# Editing a nanobody against a Sushi domain-containing protein

Target, a Sushi domain-containing protein from Boreoeutheria: MFNKSNNILFLDPKEKCGPPPAIDNGDMTTFPTSEYAPGSSVEYQCQSLYVLEGNKVITCRYGQWSEPPKCLDVCIVSEETMKKHNIQLGWSSKKKRYFQTRETVQFQCNSGYRRQTSQQTFRATCWDGKLTYPVCK

Starting nanobody, numbered sequentially along the chain: QVQLQESGGGLVQAGGSLRLSCKASGIKLFYLVVTWYRQAPGKERELVALIIGSKKTYTVDSVKGRFTISRDNVQNTVYLEMNNLKPEDTAVYYCNADRSRLGLDYWGQGTQVTVSS

Predicted starting complex, target first:
């Protein structure tokens, strides 16, 4: 199958993979080894509150791993930004400062301030640690 | 049975330092969001600092640069190191561990911190 004399390089289906790639805010579900046979699979999981994006299982083929997943980041609401924008969280009793990706965060203007950004911006959605804050003046 | 126990509170003069501990039994704190709250007499309970996962931390502006949250996974303990303490830091400090987004979390009984002028 492999023939180098014709200046054609073929991918070697028997080539092993090295250790699977590390990912931020997550780990493999098994301990890594130094080598993996073609067709081997490994599975990832994210730390608590991080949201997995992509395929949690990757496979070794031709000495390369398929694309590992990403663990999407947690949003922490900035007290500094809320003060600068004259806003507060819209929840009344128990206030949380951390939100998962895809979670909606409701804001309202501080007393004596009016919305400067559209009403839609007051229901902000967390994505990968990023949150767009509305503004009141 | 899950239990959180705070310790390290006490009476200290302004400018002094304390280290609070939140030790857990029956659950591993490493897998949880751990938050320090405080409540002064006549005031609402307020968030002070939190730690998520291995390294993600947040500290409110009023104590930023003075308070540091950290964890020791071997001891299953989360710490709040409080430096340059001020009378307005006087409060009961509570440890909270959030297991689930459904609001299933655990609270300690609190530890008193009193800062004299």
């Amino acid at each position: 199958m492999f023939n180098k004399s014709n200046n054609i390089l073929f991918l070697d289906p028997k080539e092993k993979c090295g250790p699977p790639p590390a990912i931020d805010n997550g780990d493999m579900t098994t301990f890594p080894t130094s080598e993996y046979a073609p067709g081997s699979s490994v599975e990832y999981q994210c730390q608590s509150l991080y949201v997995l994006e992509g395929n949690k299982v990757i496979t070794c083929r031709y000495g390369q791993w398929s694309e590992p997943p990403k663990c999407l980041d947690v949003c922490i609401v900035s007290e500094e930004t809320m003060k600068k924008h004259n806003i507060q969280l819209g929840w009344s009793s128990k206030k949380k400062r951390y939100f998962q990706t895809r979670e909606t965060v409701q804001f309202q203007c501080n007393s004596g301030y009016r919305r400067q950004t559209s009403q839609q911006t007051f229901r902000a959605t967390c994505w990968d640690g990023k949150l767009t804050y509305p503004v009141c003046k | 049975q899950v239990q959180l126990q705070e310790s390290g509170g006490g009476l200290v003069q302004a400018g002094g330092s304390l280290r609070l501990s939140c030790k857990a039994s029956g659950i591993k704190l490493f897998y949880l969001v751990v938050t320090w709250y405080r409540q002064a007499p006549g005031k609402e309970r307020e968030l002070v600092a939190l730690i998520i996962g291995s390294k993600k931390t947040y500290t409110v502006d009023s104590v930023k640069g003075r308070f540091t949250i950290s964890r020791d996974n071997v001891q299953n303990t989360v710490y709040l190191e409080m430096n340059n303490l001020k009378p307005e830091d006087t409060a009961v400090y509570y440890c909270n561990a959030d297991r689930s987004r459904l609001g299933l979390d655990y609270w300690g009984q609190g530890t008193q911190v009193t800062v004299s002028s």

All structures here were modelled, and every effect on binding was predicted from them rather than measured.

## The CDR1 and CDR2 loops

The first step was F30L, in the binder's CDR1 loop, where Phe30 had no stable contact with the target. Predicted affinity was higher, and this design became the reference, the running best on which edits were made and judged. Leu30 found no stable partner either. Elsewhere, binder Asp105 gained a salt bridge to target Lys96, while binder Arg101 let go of target Leu49 and Gln100, so the benefit may have been indirect.

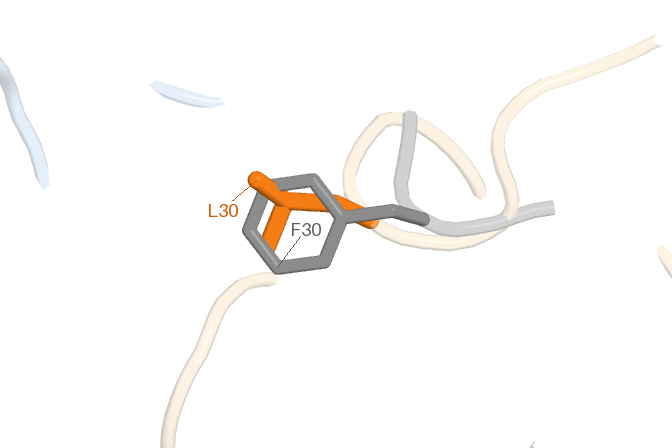
F30L, with the old side chain gray and the new one orange; target residues, blue in close-ups, are too distant to appear here. Each close-up shows one of several predicted models, with close polar atoms joined by dashes; some don't hold up in repeat predictions, and the text doesn't count them.

Y58P replaced a CDR2 tyrosine that rested against target Ile76. The edit was computed to be highly unfavorable. No reliable binding arrangement emerged, perhaps because proline both removes the aromatic ring and restricts the backbone.

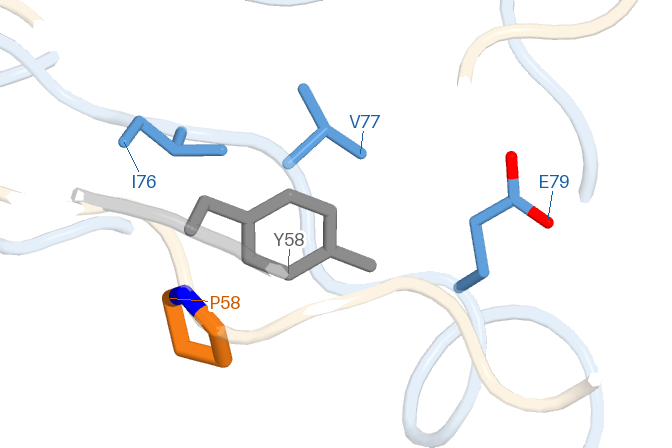
Y58P, shown with target Ile76, Val77 and Glu79.

Next came I52Y, at a binder isoleucine nestled among target Tyr50, Val74, Ile76 and Tyr98. Predicted affinity was far lower, and the complex could not be modelled with confidence. This hydrophobic patch probably had room for a compact, branched side chain but not for a long ring with a polar tip.

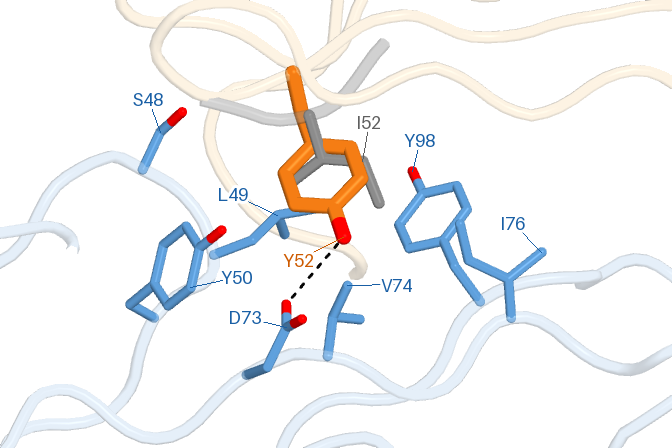
I52Y amid target Leu49, Tyr50, Val74, Ile76 and Tyr98.

## Around target Ser48 and Leu49

One step combined L32F, D98N, R99N and L102R. Binder Leu32 grazed target Ser48, and Arg99 made a backbone hydrogen bond with that serine. Binder Asp98 had a salt bridge to target Lys96 and a hydrogen bond to Tyr98, while binder Leu102 had no lasting partner.

The combination was inferior by the score. The binder shifted, and Asn98 kept only a faint contact with target Tyr98. Removing the charge opposite Lys96 is a plausible cause, though it was not tested alone.

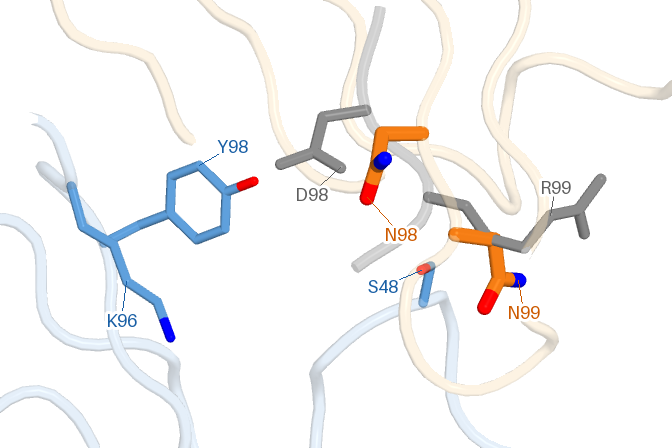
D98N and R99N, with target Ser48, Lys96 and Tyr98.

L32F was then tried by itself, at the leucine that grazed target Ser48. It was computed to be favorable and joined F30L in the reference. Binder Phe32 and Leu30 both made backbone hydrogen bonds with Ser48, taking over from binder Tyr31, and Leu30 settled against target Gln47. The ring seems to have helped by positioning the loop. The preceding loss therefore probably involved the accompanying edits.

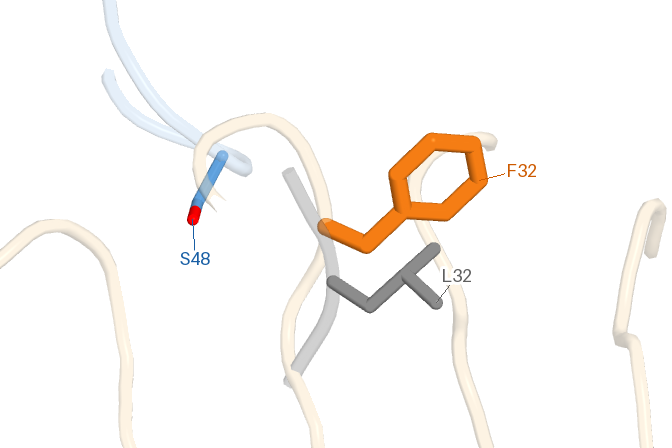
L32F beside target Ser48.

In CDR3, S100P changed a serine that only brushed target Leu49. Predicted affinity was lower. Pro100 lightly touched target Leu49 and Tyr98, while binder Leu30 lost its bonds to target Ser48 and binder Tyr31 its bond to target Asp27. In this setting, proline apparently disturbed CDR1 and offered little in return.

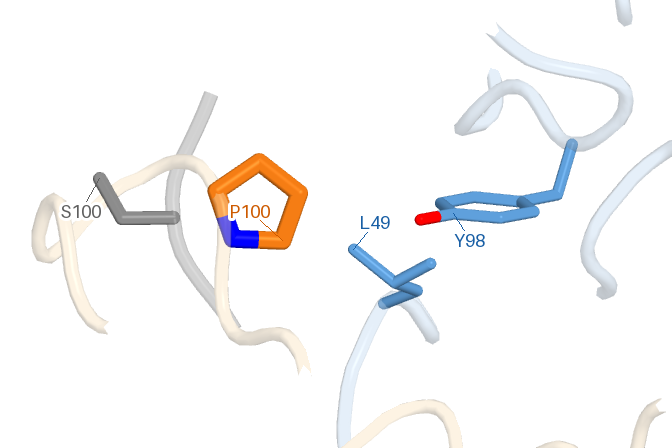
S100P near target Leu49 and Tyr98.

K28N, Y31W, F32Y and S100V came together. Binder Tyr31 hydrogen-bonded to target Asp27 and lay across Gln45, Cys46 and Gln47. Of the other binder residues, Phe32 bonded to target Ser48, Ser100 skimmed target Leu49, and Lys28 had no regular contact.

By the score, the result was far inferior. Trp31 kept the packing and Val100 added some, but the Asp27 bond disappeared, as did the Ser48 bonds from binder positions 30 and 32. Extra hydrophobic contact may not have compensated, although no single edit can be blamed.

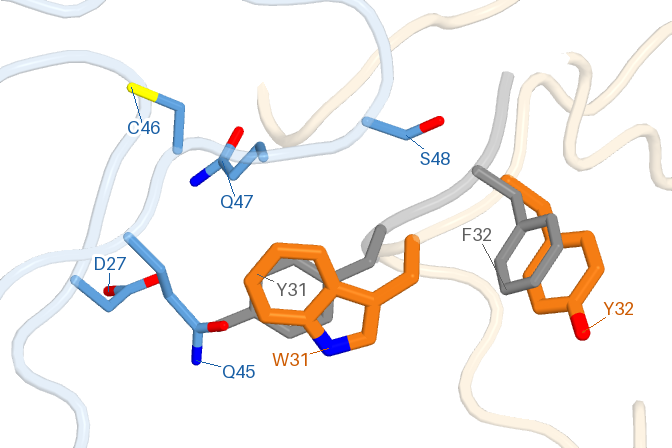
Y31W and F32Y, with target Asp27 and Gln45 through Ser48.

S100R returned to the binder serine at the edge of target Leu49. This was computed to be strongly unfavorable. Arg100 pressed against target Lys96, bringing positive charges together, and binder Leu30 and Phe32 lost their bonds to target Ser48. Repulsion may have unsettled the neighboring loop.

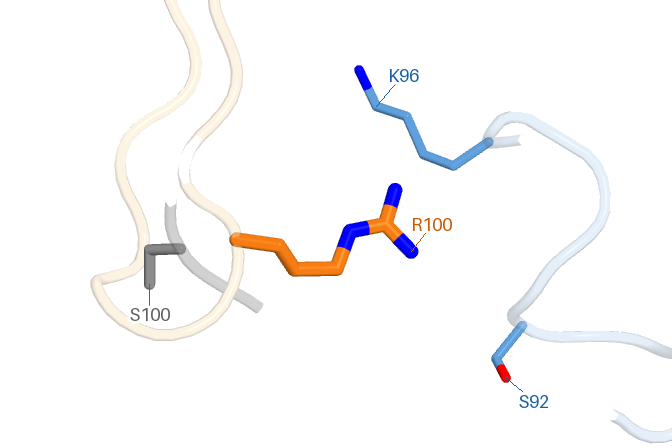
S100R with target Ser92 and Lys96, the old binder overlaid on the new pose.

L30N altered the binder leucine that now leaned on target Gln47 and bonded through its backbone to Ser48. Predicted affinity fell sharply. Asn30 hardly reached Ser48, and its neighbor Tyr31 lost contact with target Asp27, Gln45 and Cys46. Backbone bonds can depend on the side chain, and leucine probably held this stretch in place.

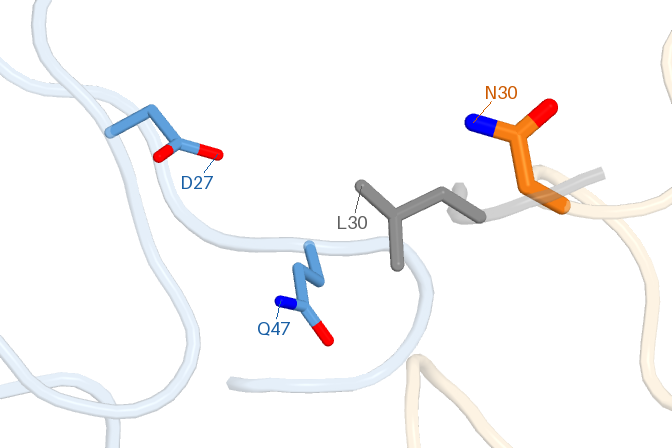
L30N, shown with target Asp27 and Gln47.

With V33N, the edit fell on a binder valine tucked against target Leu49 and Tyr98. The design was far inferior by the score and had no dependable placement on the target. Burying a polar amide against these side chains would likely cost hydrogen bonds to water without replacing them.

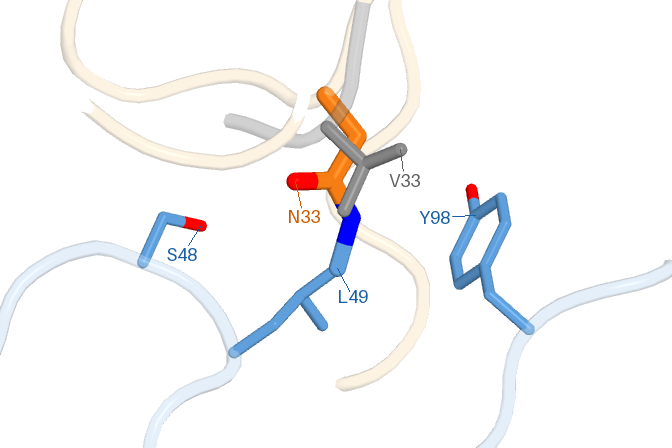
V33N next to target Ser48, Leu49 and Tyr98.

## The loops facing target Gln47, Leu49 and Lys96

S54L replaced a CDR2 serine that had a backbone hydrogen bond with target Gln47. Predicted affinity was much lower. Leu54 kept that bond, but binder Leu30 lost its hold on target Gln47 and Ser48. The larger side chain may have crowded the spot where CDR1 and CDR2 both approach Gln47.

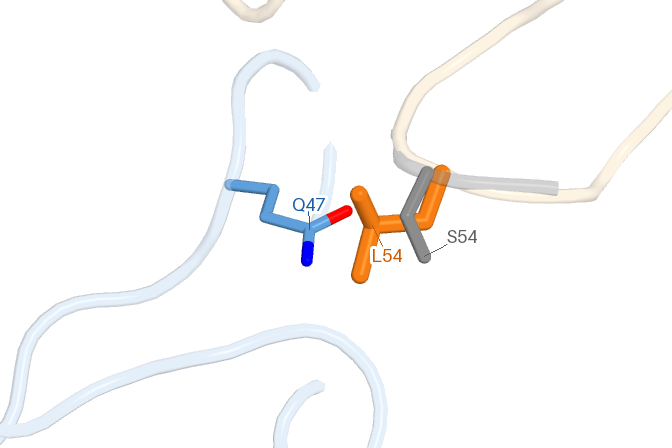
S54L beside target Gln47.

The next step made Y31F, V33T, N96G and D105L. Binder Tyr31 had bonded to target Asp27, Val33 had sat against target Leu49 and Tyr98, and Asp105 had paired with target Lys96. Binder Asn96 had no persistent contact.

The set was computed to be very unfavorable, and no trustworthy complex resulted. Phenylalanine lacks the hydroxyl for Asp27, threonine brings polarity to a hydrophobic contact, and leucine cannot form a salt bridge. Any of these, or glycine's flexibility, could have contributed.

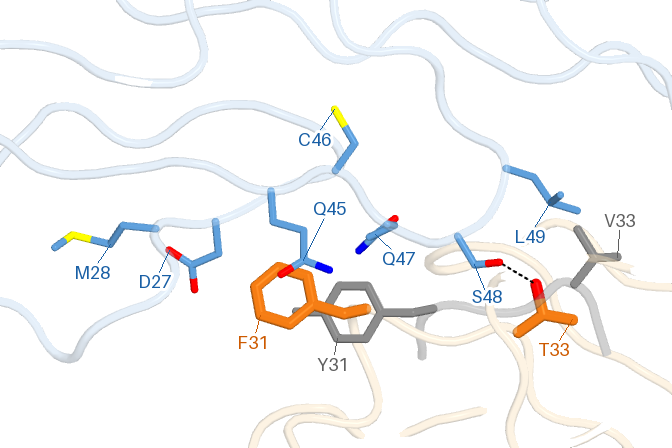
Y31F and V33T, with target Asp27, Met28 and Gln45 through Leu49.

Another combination brought in K28N, R99N, S100P and L102R. Binder Arg99 lightly touched target Ser48 and Leu49, and binder Ser100 brushed the same leucine. Neither Lys28 nor Leu102 consistently reached the target.

This design was superior by the score, and all four edits entered the reference. Pro100 now sat against target Leu49, as did binder Arg101, which also hydrogen-bonded to that leucine's backbone. Binder Val60 gained contact with target Glu79, whereas Asn99 only grazed the target and Asn28 and Arg102 stayed unengaged. Since S100P alone had been unfavorable, its companions may have let CDR3 accommodate the proline, but the credit belongs to the group.

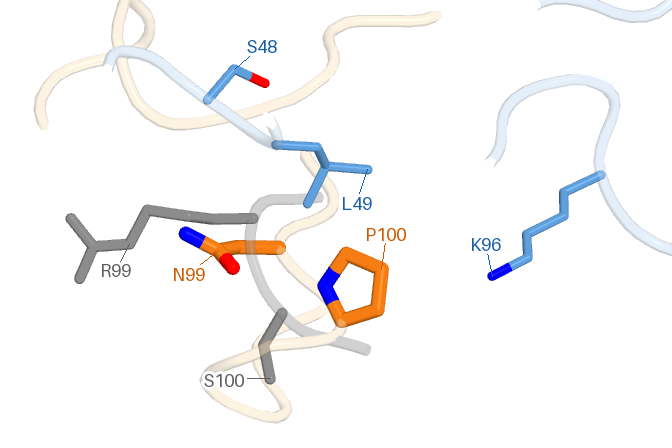
S100P and R99N, with target Ser48, Leu49 and Lys96.

On this reference, L30S changed the leucine that still lay against target Gln47 and bonded backbone to backbone with Ser48. Predicted affinity was lower. Ser30 scarcely touched Ser48, and binder Tyr31 again lost target Asp27, Gln45 and Cys46, despite added packing in CDR2. The resemblance to L30N suggests that small polar residues support this loop poorly.

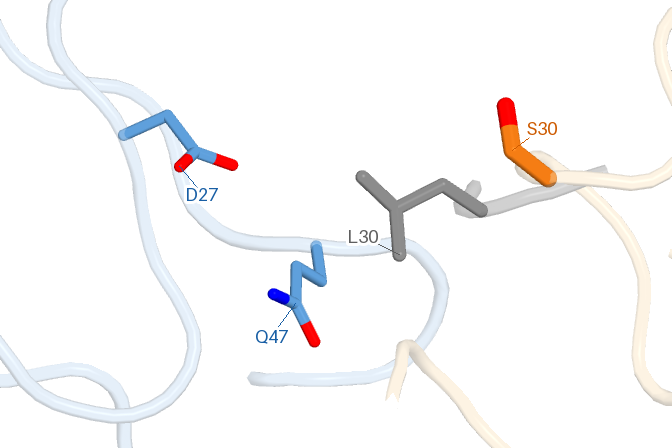
L30S, shown with target Asp27 and Gln47.

## Along target Asp73 to Glu79

L30N, F32N, T35A and Y58Q were made together. Binder Leu30 and Phe32 bonded to target Ser48, and binder Thr35 just reached target Tyr98. Binder Tyr58 by now covered target Ile76 and Ser78 and hydrogen-bonded to Arg97 and the Glu79 backbone.

The outcome was far inferior by the score. Binder positions 30, 32 and 35 all disengaged. Gln58 still touched target Ile76 and bonded to the Val77 backbone, but lacked the tyrosine's other partners. The cost could have arisen in either loop.

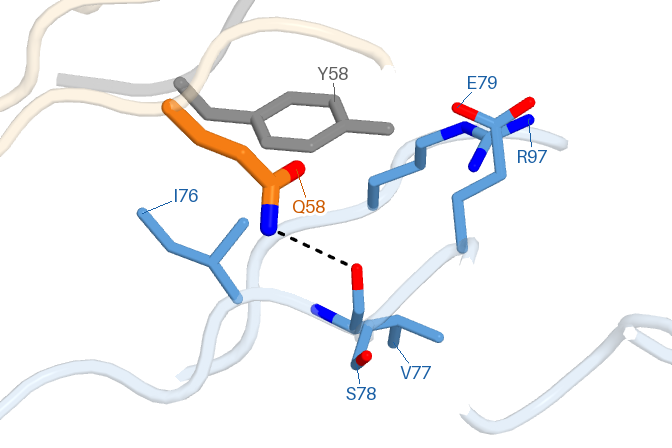
Y58Q, with target Ile76 through Glu79 and Arg97.

Y58K changed only that tyrosine, with its links to target Ile76, Ser78, Glu79 and Arg97. Predicted affinity dropped steeply. Lys58 retained just the Ile76 contact, and binder Val60 and Asp61 lost contacts with target Glu79. A flexible, positive chain probably cannot replace a broad ring and hydroxyl, especially near an arginine.

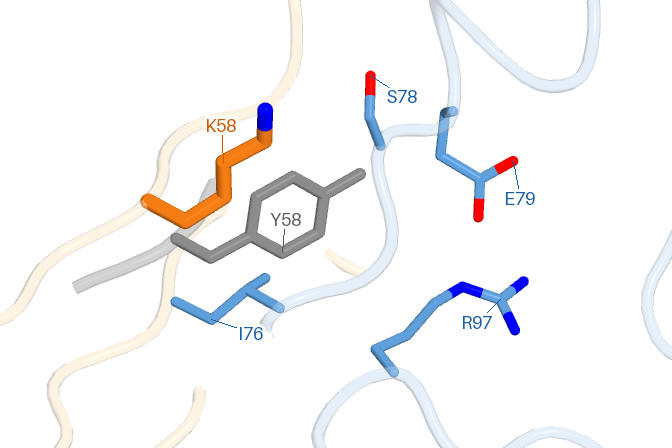
Y58K among target Ile76, Ser78, Glu79 and Arg97.

A further step combined Y31R, V33F, K56R and N99L. Binder Tyr31 bonded to target Asp27 and Gln45, while Val33 and, faintly, Asn99 touched target Leu49. Binder Lys56 formed a salt bridge with target Asp73, bonded to the Val74 backbone and lay along Ile76.

These edits were computed to be strongly unfavorable. The binder moved, Arg31 lost the tyrosine's contacts, and Arg56 kept the polar bonds without the Ile76 packing. Phe33 and Leu99 gained contacts, but binder Leu30 and Phe32 lost bonds to target Ser48. Bulk at position 33 may have displaced CDR1, though the edits cannot be separated.

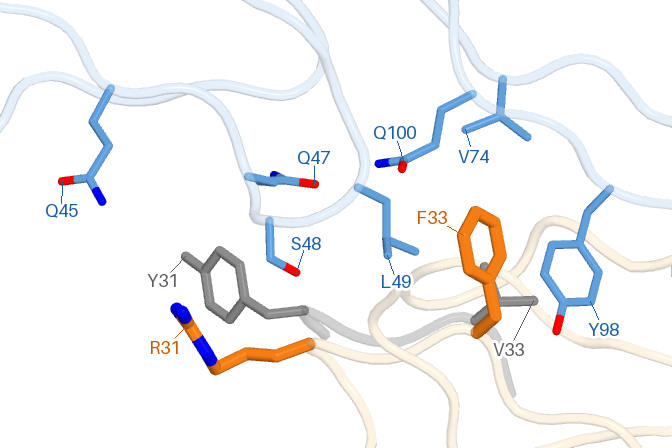
V33F and Y31R, with target Gln45, Ser48, Leu49, Val74, Tyr98 and Gln100.

V33P, L50V, S54N and Y58R spanned CDR1 and CDR2. Binder Val33 and Leu50 both rested on target Tyr98, Ser54 bonded to target Gln47, and Tyr58 bridged target Ile76 and Arg97. Predicted affinity was far lower. The model settled on no convincing complex, so contacts cannot explain the result, though earlier single edits at 33 and 58 had also fared poorly.

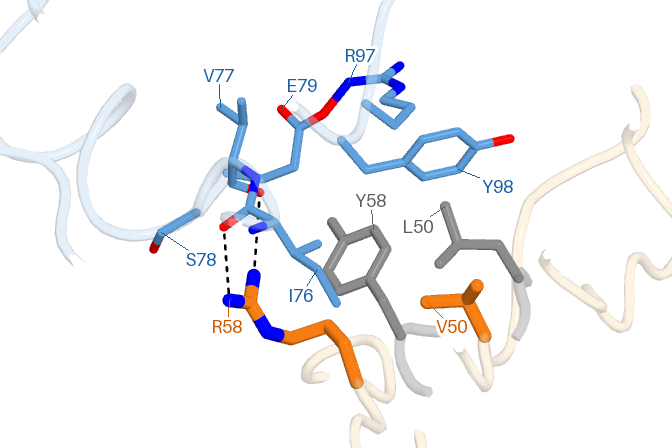
Y58R and L50V, with target Ile76 through Glu79, Arg97 and Tyr98.

## The whole interface

The best design carried K28N, F30L, L32F, R99N, S100P and L102R. Its interface was modelled with confidence, and its predicted affinity was far higher than that of the starting nanobody.

Final sequence: QVQLQESGGGLVQAGGSLRLSCKASGINLLYFVVTWYRQAPGKERELVALIIGSKKTYTVDSVKGRFTISRDNVQNTVYLEMNNLKPEDTAVYYCNADNPRRGLDYWGQGTQVTVSS

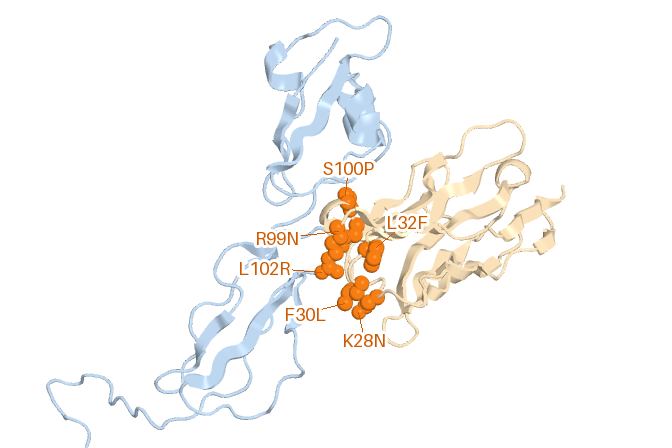
The final complex, with the target pale blue, the binder pale orange and the changed side chains as orange spheres.

The predictions favor a CDR1 whose backbone meets target Ser48, supported by leucine at binder position 30 and phenylalanine at 32, with Tyr31 reaching target Asp27. They favor compact hydrophobic residues at binder 33 and 52, facing the patch formed by target Leu49, Val74, Ile76 and Tyr98. In CDR2 they prefer a small serine at 54 and tyrosine at 58, for both packing and hydrogen bonds.

Binder Lys56 opposite target Asp73 and binder Asp98 beside target Tyr98 look worth keeping, although neither was edited alone. Proline at binder 100 was favored only with its companion edits. The predictions argue against small polar residues at 30, an amide at 33, extra bulk at 52 or 54, and a positive charge at 100, next to target Lys96.